Side-chain changes in a nanobody modelled against a methyltransferase DNA-binding domain

The starting design is a 116-residue nanobody that sits on its target mainly through its CDR2 and CDR3 loops. The target is a methylated-DNA-[protein]-cysteine S-methyltransferase DNA binding domain-containing protein from Alphaproteobacteria. All structures and outcomes here are computed predictions, not measurements.

Target sequence: MPAGSPFFARIKRDVLAIMASVPPGRLVTFRDIGAHLDVVPRHPAYILATLDPIEAGQVPWHRAVNEAGQLDRPKTDDTGASQRALLEAEGHLIAPDGRILDLAQRLVEVASLPHGIPVQRRPADAPKAPARKRKPAAR

Starting design: EVQLVESGGGLVQPGRSLTLSCAASGFNFEDEGMGWYRQAPGKQRELVAAIVDEGADYADSVKGRFTISRDNAKNSIYLQMNSLRPEDTALYYCAAWKADSPSIYWGQGTQVTVSS

Backbone model:
């Protein structure tokens, strides 16, 4: 990402739209969100971590998890409603150590959800663009 | 264990500058986002500035006056606060976000007071 660009502004709308499409009782991973939007997984994780209180009340941020299904154990975090509590209210089975026991049954692919955002991946073998000559000043 | 230690707060006059520092340990600096929040008396904690990878973002109220920077060799971030105003008075918290979690780790806070 270019230095000094607006921090995540261009992808935040899409991340929020994706999260809004995740139904109760289902989960998405940060990796899959990132892959869908062609960004590294820490970008959607950061966006969801930094929602203001109004945004956090409007978007089911708790339904995004890591690949292991391991919820954080906050040491000094006081986010109010814990991710664990929100997920348990939706019927997820979570071990005492914070691991989601039914993760595989709960995961849904981001591409399958009705957010309307197309996959942003680059083609794996895009041809190298031909070199463009600079136009001479006096040709 | 993630530990965040802020420093550099104090009492300054309006129009002056101050630099906050935050040293991090127990954190994978390559994979993390870090930033600054502030909480003024009677207000909710708000994001001031954040840095993830190469990008920086700022609250509208501080754009053009505050600059966040990162020094990976020292496992530290900094907040350069220029043209300080009384409304910048707050407890400033260092914050960190793991690459794979929506949770925030907080420092203890450092007080910045802008008053004549």
């Amino acid at each position: 990402m270019p230095a000094g660009s607006p921090f995540f502004a261009r992808i935040k709308r899409d991340v929020l739209a994706i999260m809004a499409s995740v139904p109760p009782g289902r989960l998405v991973t940060f990796r899959d969100i990132g892959a869908h939007l062609d960004v590294v997984p820490r970008h959607p994780a950061y966006i969801l971590a930094t929602l203001d209180p109004i945004e956090a009340g409007q978007v089911p941020w708790h339904r995004a998890v890591n690949e292991a299904g391991q919820l954080d154990r906050p040491k000094t975090d006081d986010t109010g409603a814990s991710q664990r509590a929100l997920l348990e209210a939706e019927g997820h089975l979570i071990a005492p150590d914070g691991r989601i026991l039914d993760l595989a049954q709960r995961l849904v692919e981001v591409a399958s959800l009705p957010h309307g955002i197309p996959v942003q991946r680059r083609p794996a073998d895009a041809p190298k663009a031909p070199a463009r000559k600079r136009k001479p000043a006096a040709r | 264990e993630v530990q965040l230690v802020e420093s550099g707060g104090g009492l300054v006059q309006p129009g002056r500058s101050l630099t906050l520092s935050c040293a991090a340990s127990g954190f994978n600096f390559e994979d993390e986002g870090m930033g600054w929040y502030r909480q003024a008396p009677g207000k909710q904690r708000e994001l001031v500035a954040a840095i993830v990878d190469e990008g920086a973002d700022y609250a509208d109220s501080v754009k053009g006056r505050f600059t966040i920077s990162r020094d990976n060799a020292k496992n530290s971030i900094y907040l350069q606060m220029n043209s300080l105003r009384p409304e910048d008075t707050a407890l400033y918290y260092c914050a960190a976000w793991k690459a794979d979690s929506p949770s925030i780790y907080w420092g203890q806070g450092t007080q910045v007071t802008v008053s004549s």

Numbering is sequential along each chain and follows no antibody scheme. In CDR2, A50 and V52 rest on target Y46, while D53 joins D31 of CDR1 in pairing with target R42. In CDR3, W97 lies against target Y46 and A49, P102 meets target F30, L48 and W61, and S101 and S103 hydrogen-bond to target D72. Each step alters the best design so far, called the template, and is compared with it.

Step 1 makes D57V, at a CDR2 residue with no steady target contact. The variant is a poorer predicted binder and has no reliable pose. The starting contacts do not explain the loss, and D57 stays.

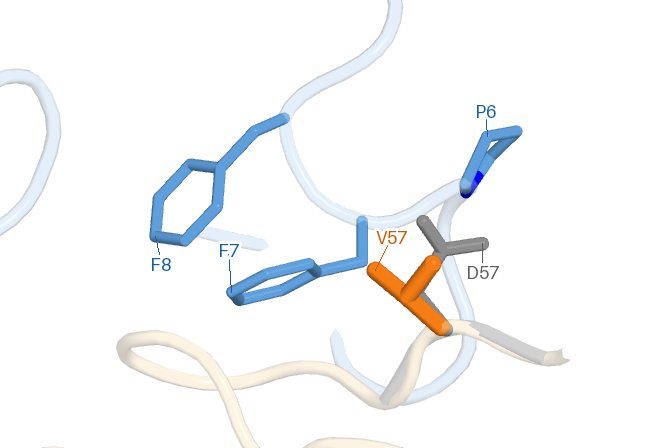
D57V is overlaid on the template pose near target P6, F7 and F8, with the old side chain gray, the new one orange and target residues blue. Each close-up shows one of several predicted models, with close polar atoms joined by dashes; the description keeps to bonds found in a majority of the models.

Step 2, D100T+S101H, replaces an aspartate resting on target N66 and a serine bonded to target D72. Computed binding goes down, and the pair is dropped. The variant cannot be placed with confidence; losing the serine's hydrogen bond is one possible cause.

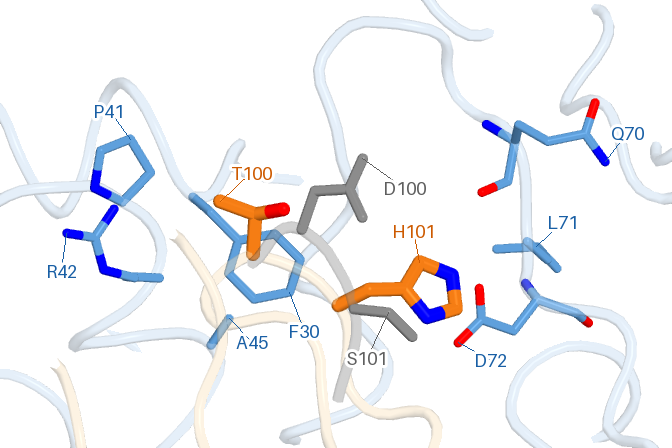
D100T+S101H is overlaid on the template pose near target F30, P41 and D72.

Step 3, V52W+S101D, alters the valine lying against target F8, R42 and Y46, along with the same serine. It underperforms in silico and is set aside. No dependable pose emerges, but tryptophan may be too large for the site, and aspartate may repel target D72.

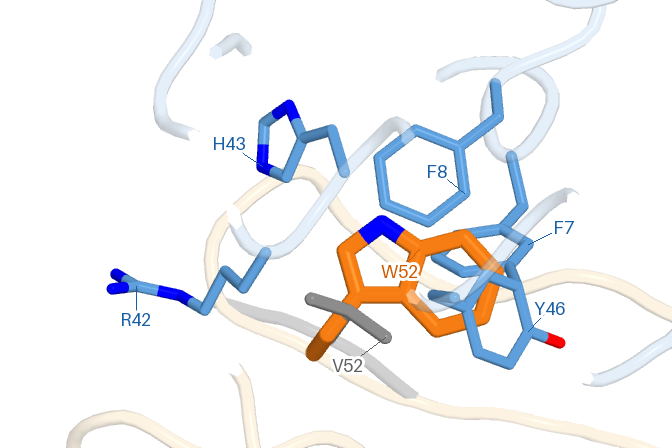
V52W is overlaid on the template pose among target F8, R42, H43 and Y46.

Step 4, A50V, enlarges the alanine that touches target Y46. The change is expected to hurt, so A50 remains. The binding geometry becomes uncertain, perhaps because a branched side chain cannot fit where a methyl group meets the ring.

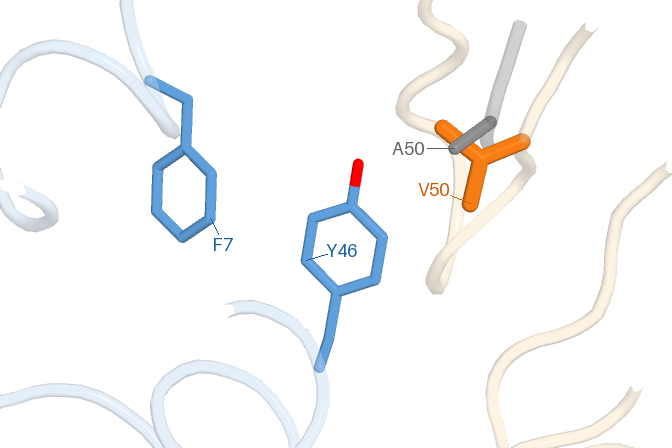
A50V is shown beside target F7 and Y46.

Step 5, D100I, puts a hydrophobic residue in place of the aspartate on target N66. The modelled interaction gets weaker, and the template stands. Although there is no trustworthy pose to inspect, isoleucine is plausibly a poor neighbour for that polar amide.

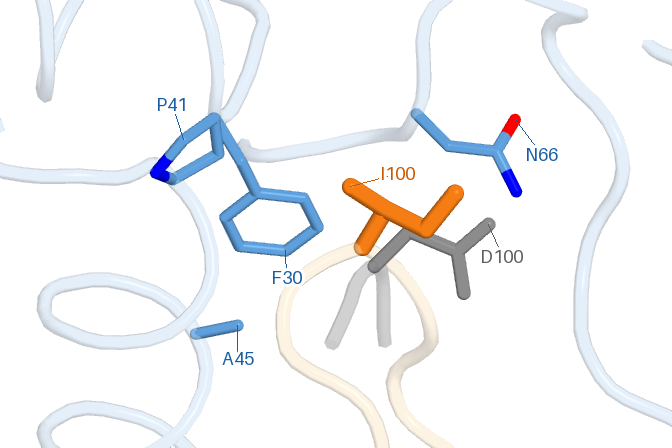
D100I is overlaid on the template pose near target F30, P41 and N66.

Step 6, A50T+D100N, revisits the residues touching target Y46 and N66. This is a poorer predicted binder, without a settled pose, and is not kept. Threonine branches like valine and may likewise crowd position 50, though the lost charge at 100 could also matter.

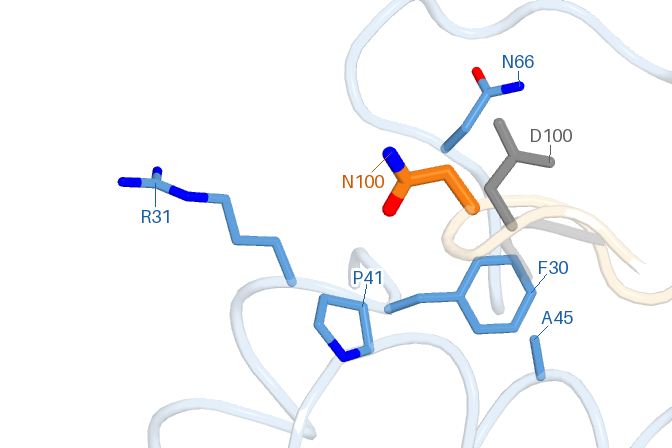
D100N is shown with target F30, P41 and N66.

Step 7, G55E+A56T, changes a glycine with no steady contact and an alanine that grazes target S5. Computed binding goes up sharply, and this becomes the template. Binder E55 now lies against target F7 and F8, while T56 only brushes target S5 and F8. Nearby, binder D53 trades its hydrogen bond to target H43 for packing against V40 and H43, and the backbone of binder V52 bonds to that histidine. Covering the phenylalanines is a likely benefit, although neither change is tested alone.

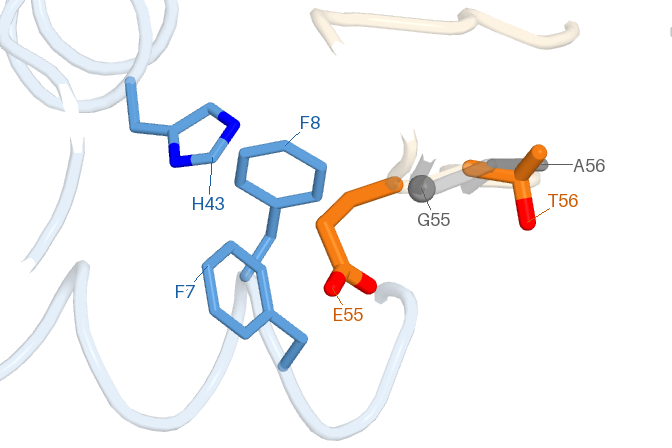
G55E+A56T is shown near target F7, F8 and H43, with the earlier binder overlaid on the new pose.

Step 8, P102I, replaces a proline that, in the current template, touches target F30 and A49. The variant outperforms in silico and is carried forward. Isoleucine keeps those contacts and reaches target L48, W61 and Q83, which suggests that it fills this largely hydrophobic pocket more completely.

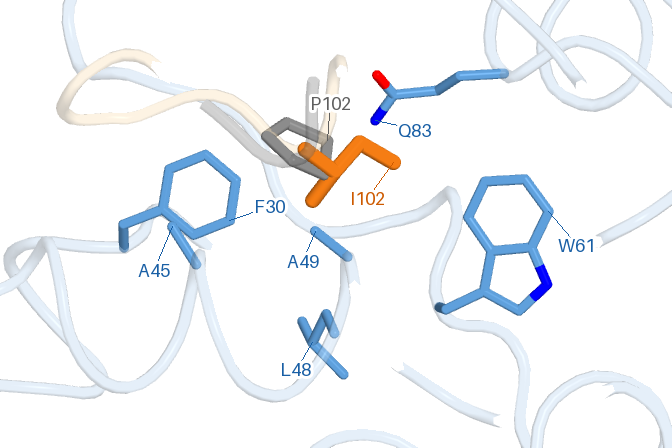
P102I is shown among target F30, L48, A49, W61 and Q83.

Step 9 makes V52P+T56A+D57N. In the template, V52 contacts target F8, R42, H43 and Y46, T56 brushes target S5 and F8, and D57 now lies against target F8 and Y46, hydrogen-bonding to the tyrosine. The modelled interaction gets weaker, and the set is dropped. The pose shifts: P52 keeps target Y46 and makes a backbone bond to R42, but A56 and N57 only skim the target. Binder D53 loses its salt bridge and E55 leaves target F7, so the cost appears spread across CDR2.

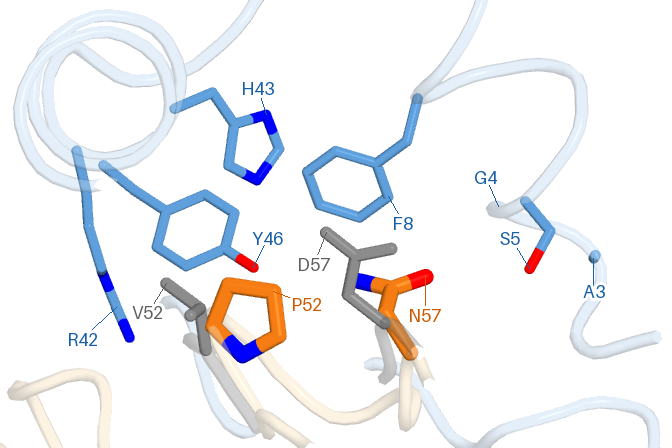
V52P+D57N is shown with target F8, R42, H43 and Y46.

Step 10, Y58L+W97Y, alters a tyrosine grazing target A3 and G4 and a tryptophan resting on target Y46 and T50. Computed binding is about the same, so the template is unchanged. Binder L58 remains peripheral and Y97 keeps the tryptophan's partners, suggesting that either aromatic ring serves.

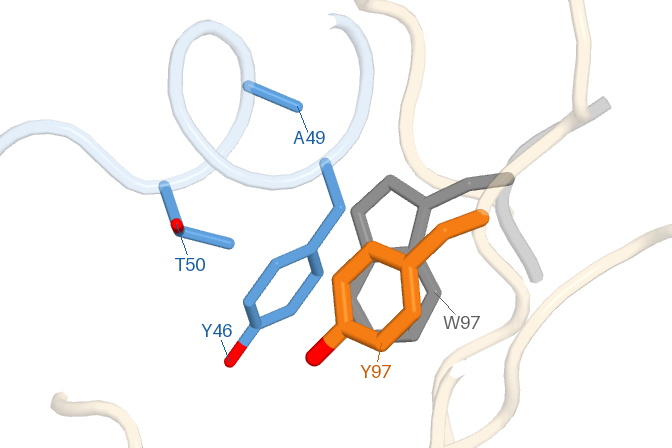
W97Y is shown against target Y46, A49 and T50.

Step 11, D100H+I104T, replaces the aspartate that touches target N66, now also through a backbone hydrogen bond, and an isoleucine on target A49. The pair is expected to help and enters the template. H100 keeps the backbone bond and reaches target P41. T104 only grazes target A49 and R73, while binder W97 picks up the contact with A49. Either the histidine's packing or this rearrangement could account for the gain.

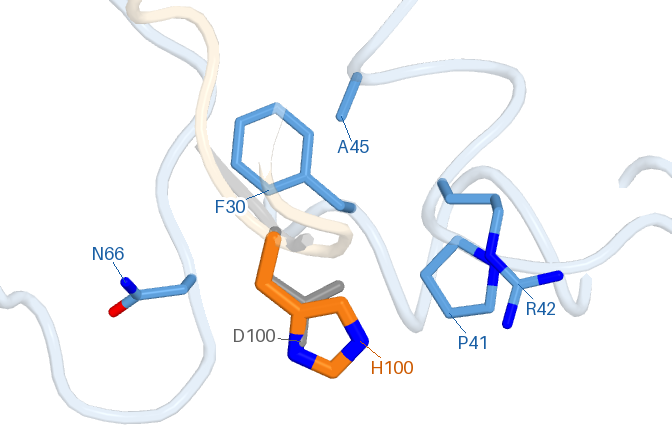
D100H is shown near target F30, P41 and N66.

Step 12 makes E55N+A99G+H100D. E55 covers target F7 and F8, A99 lightly touches target P41, R42 and A45, and H100 meets target P41 and N66. The result is a better predicted binder and becomes the template. N55 and G99 keep their predecessors' contacts, and the restored D100 keeps the backbone bond but leaves target P41. Hydrogen bonds appear from binder D53 to target H43 and from binder W106 to target D77, so the benefit may be indirect. Evidently neither a charge at 55 nor histidine at 100 is required.

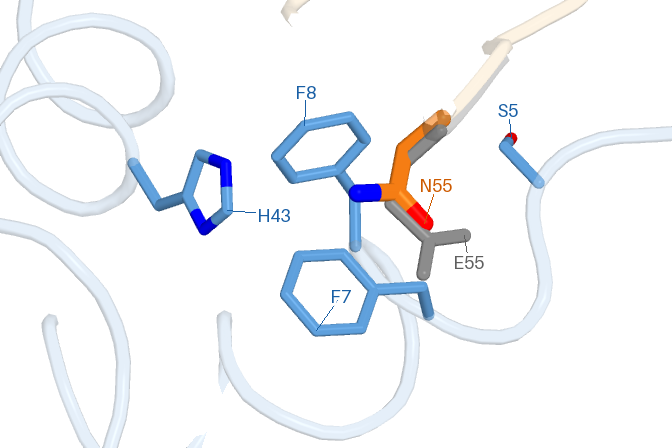
E55N is shown beside target S5, F7, F8 and H43.

Step 13 makes T56L+D57Y+S103K. The T56 backbone now bonds to target S5, D57 holds target F8 and Y46, and S103 bonds to the backbone of target D72 and touches P74. The variant underperforms in silico and is discarded. L56 and Y57 only brush the target's N-terminal segment, and K103 touches target D72 without a salt bridge. The hydrogen bonds lost at all the changed positions probably contribute.

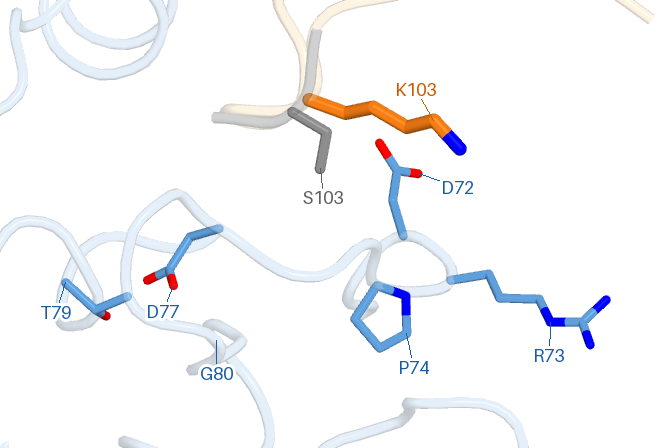
S103K is shown with target D72, R73, P74 and D77.

Step 14 makes E30Q+D53F+T56S. Binder E30 has no steady partner, D53 pairs with target R42 and bonds to H43, and T56 bonds to target S5. Computed binding goes down, leaving the template in place. Q30 stays free, F53 rests on target V40 and H43, and S56 loses the backbone bond. Binder E32 gains a salt bridge to target R42, apparently too little to offset the lost polar contacts, which include CDR3 backbone bonds to target N66 and D77.

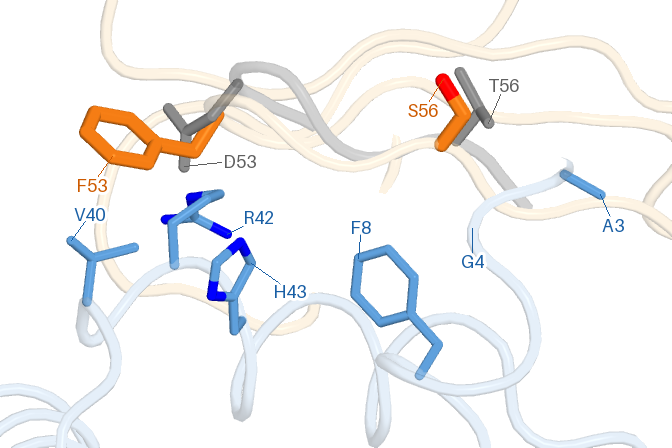
D53F+T56S is shown near target F8, V40, R42 and H43.

Step 15, V52L+T56P+D57L, changes the valine on target F8, R42 and Y46, the threonine bonded to target S5 and the aspartate bonded to target Y46. The set is expected to hurt and is not adopted. Both leucines touch target Y46 but leave F8, and binder D53 loses its salt bridge. Leucine's side chain cannot hydrogen-bond and proline has no backbone NH, which may explain why the bonds at 57 and 56 disappear.

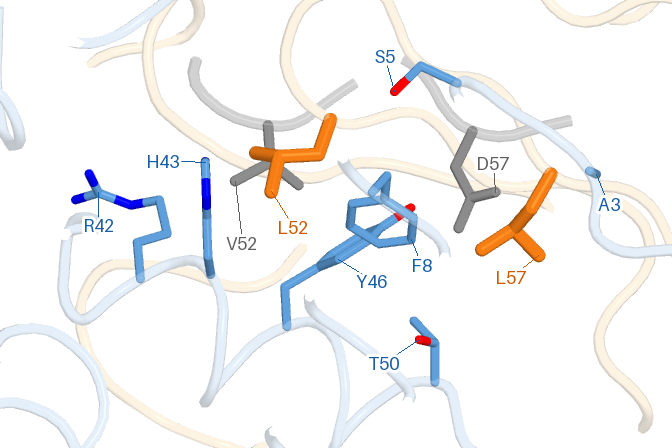
V52L+D57L is shown with target F8, R42, H43 and Y46.

Step 16, V52L+D53H+D100S, alters the same valine, the aspartate paired with target R42 and the aspartate whose backbone bonds to target N66. The modelled interaction gets much weaker, and the changes are dropped. No reliable pose remains; extra bulk at 52 together with the lost negative charge at 53 may unseat CDR2.

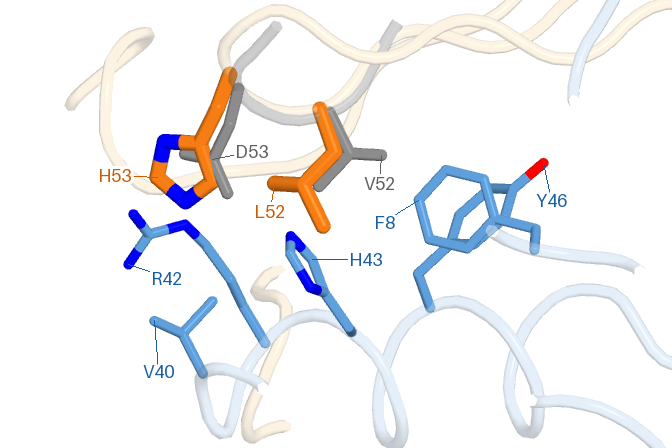
V52L+D53H is overlaid on the template pose near target F8, R42, H43 and Y46.

The best design is the template from step 12, a far better predicted binder than the start, from which it differs by G55N+A56T+A99G+P102I+I104T.

Final design: EVQLVESGGGLVQPGRSLTLSCAASGFNFEDEGMGWYRQAPGKQRELVAAIVDENTDYADSVKGRFTISRDNAKNSIYLQMNSLRPEDTALYYCAAWKGDSISTYWGQGTQVTVSS

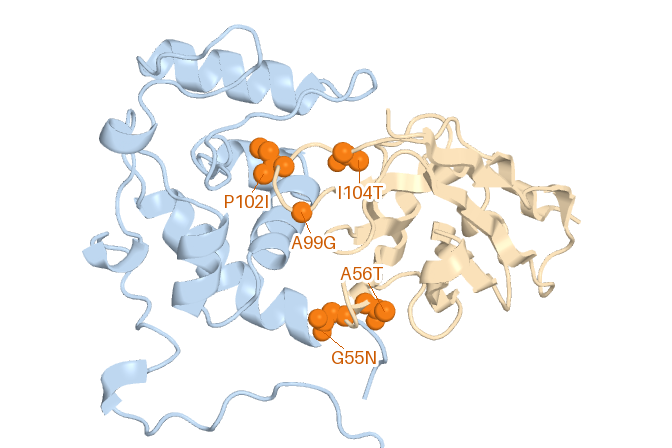
The final complex is shown with the target pale blue, the binder pale orange and the side chains that differ from the start as orange spheres.

The predictions favor a binder whose CDR2 fits closely around target F7, F8, R42, H43 and Y46. That means a small alanine at 50, valine at 52, aspartate at 53 for the arginine and histidine, and aspartate at 57 for the tyrosine's hydrogen bond. Asparagine or glutamate at 55 covers the phenylalanines, accompanied by threonine at 56. Most of these preferences are inferred from combined changes.

In CDR3, the clearest preference is for hydrophobic isoleucine at 102, in the pocket lined by target F30, L48, A49 and W61. The favored designs also keep an aromatic ring at 97, aspartate or histidine at 100, and serines at 101 and 103 for target D72. The predictions argue against branching at 50, isoleucine at 100, hydrophobic residues at 57, and combinations that put proline or a larger residue at 52, remove the acid at 53 or replace those serines.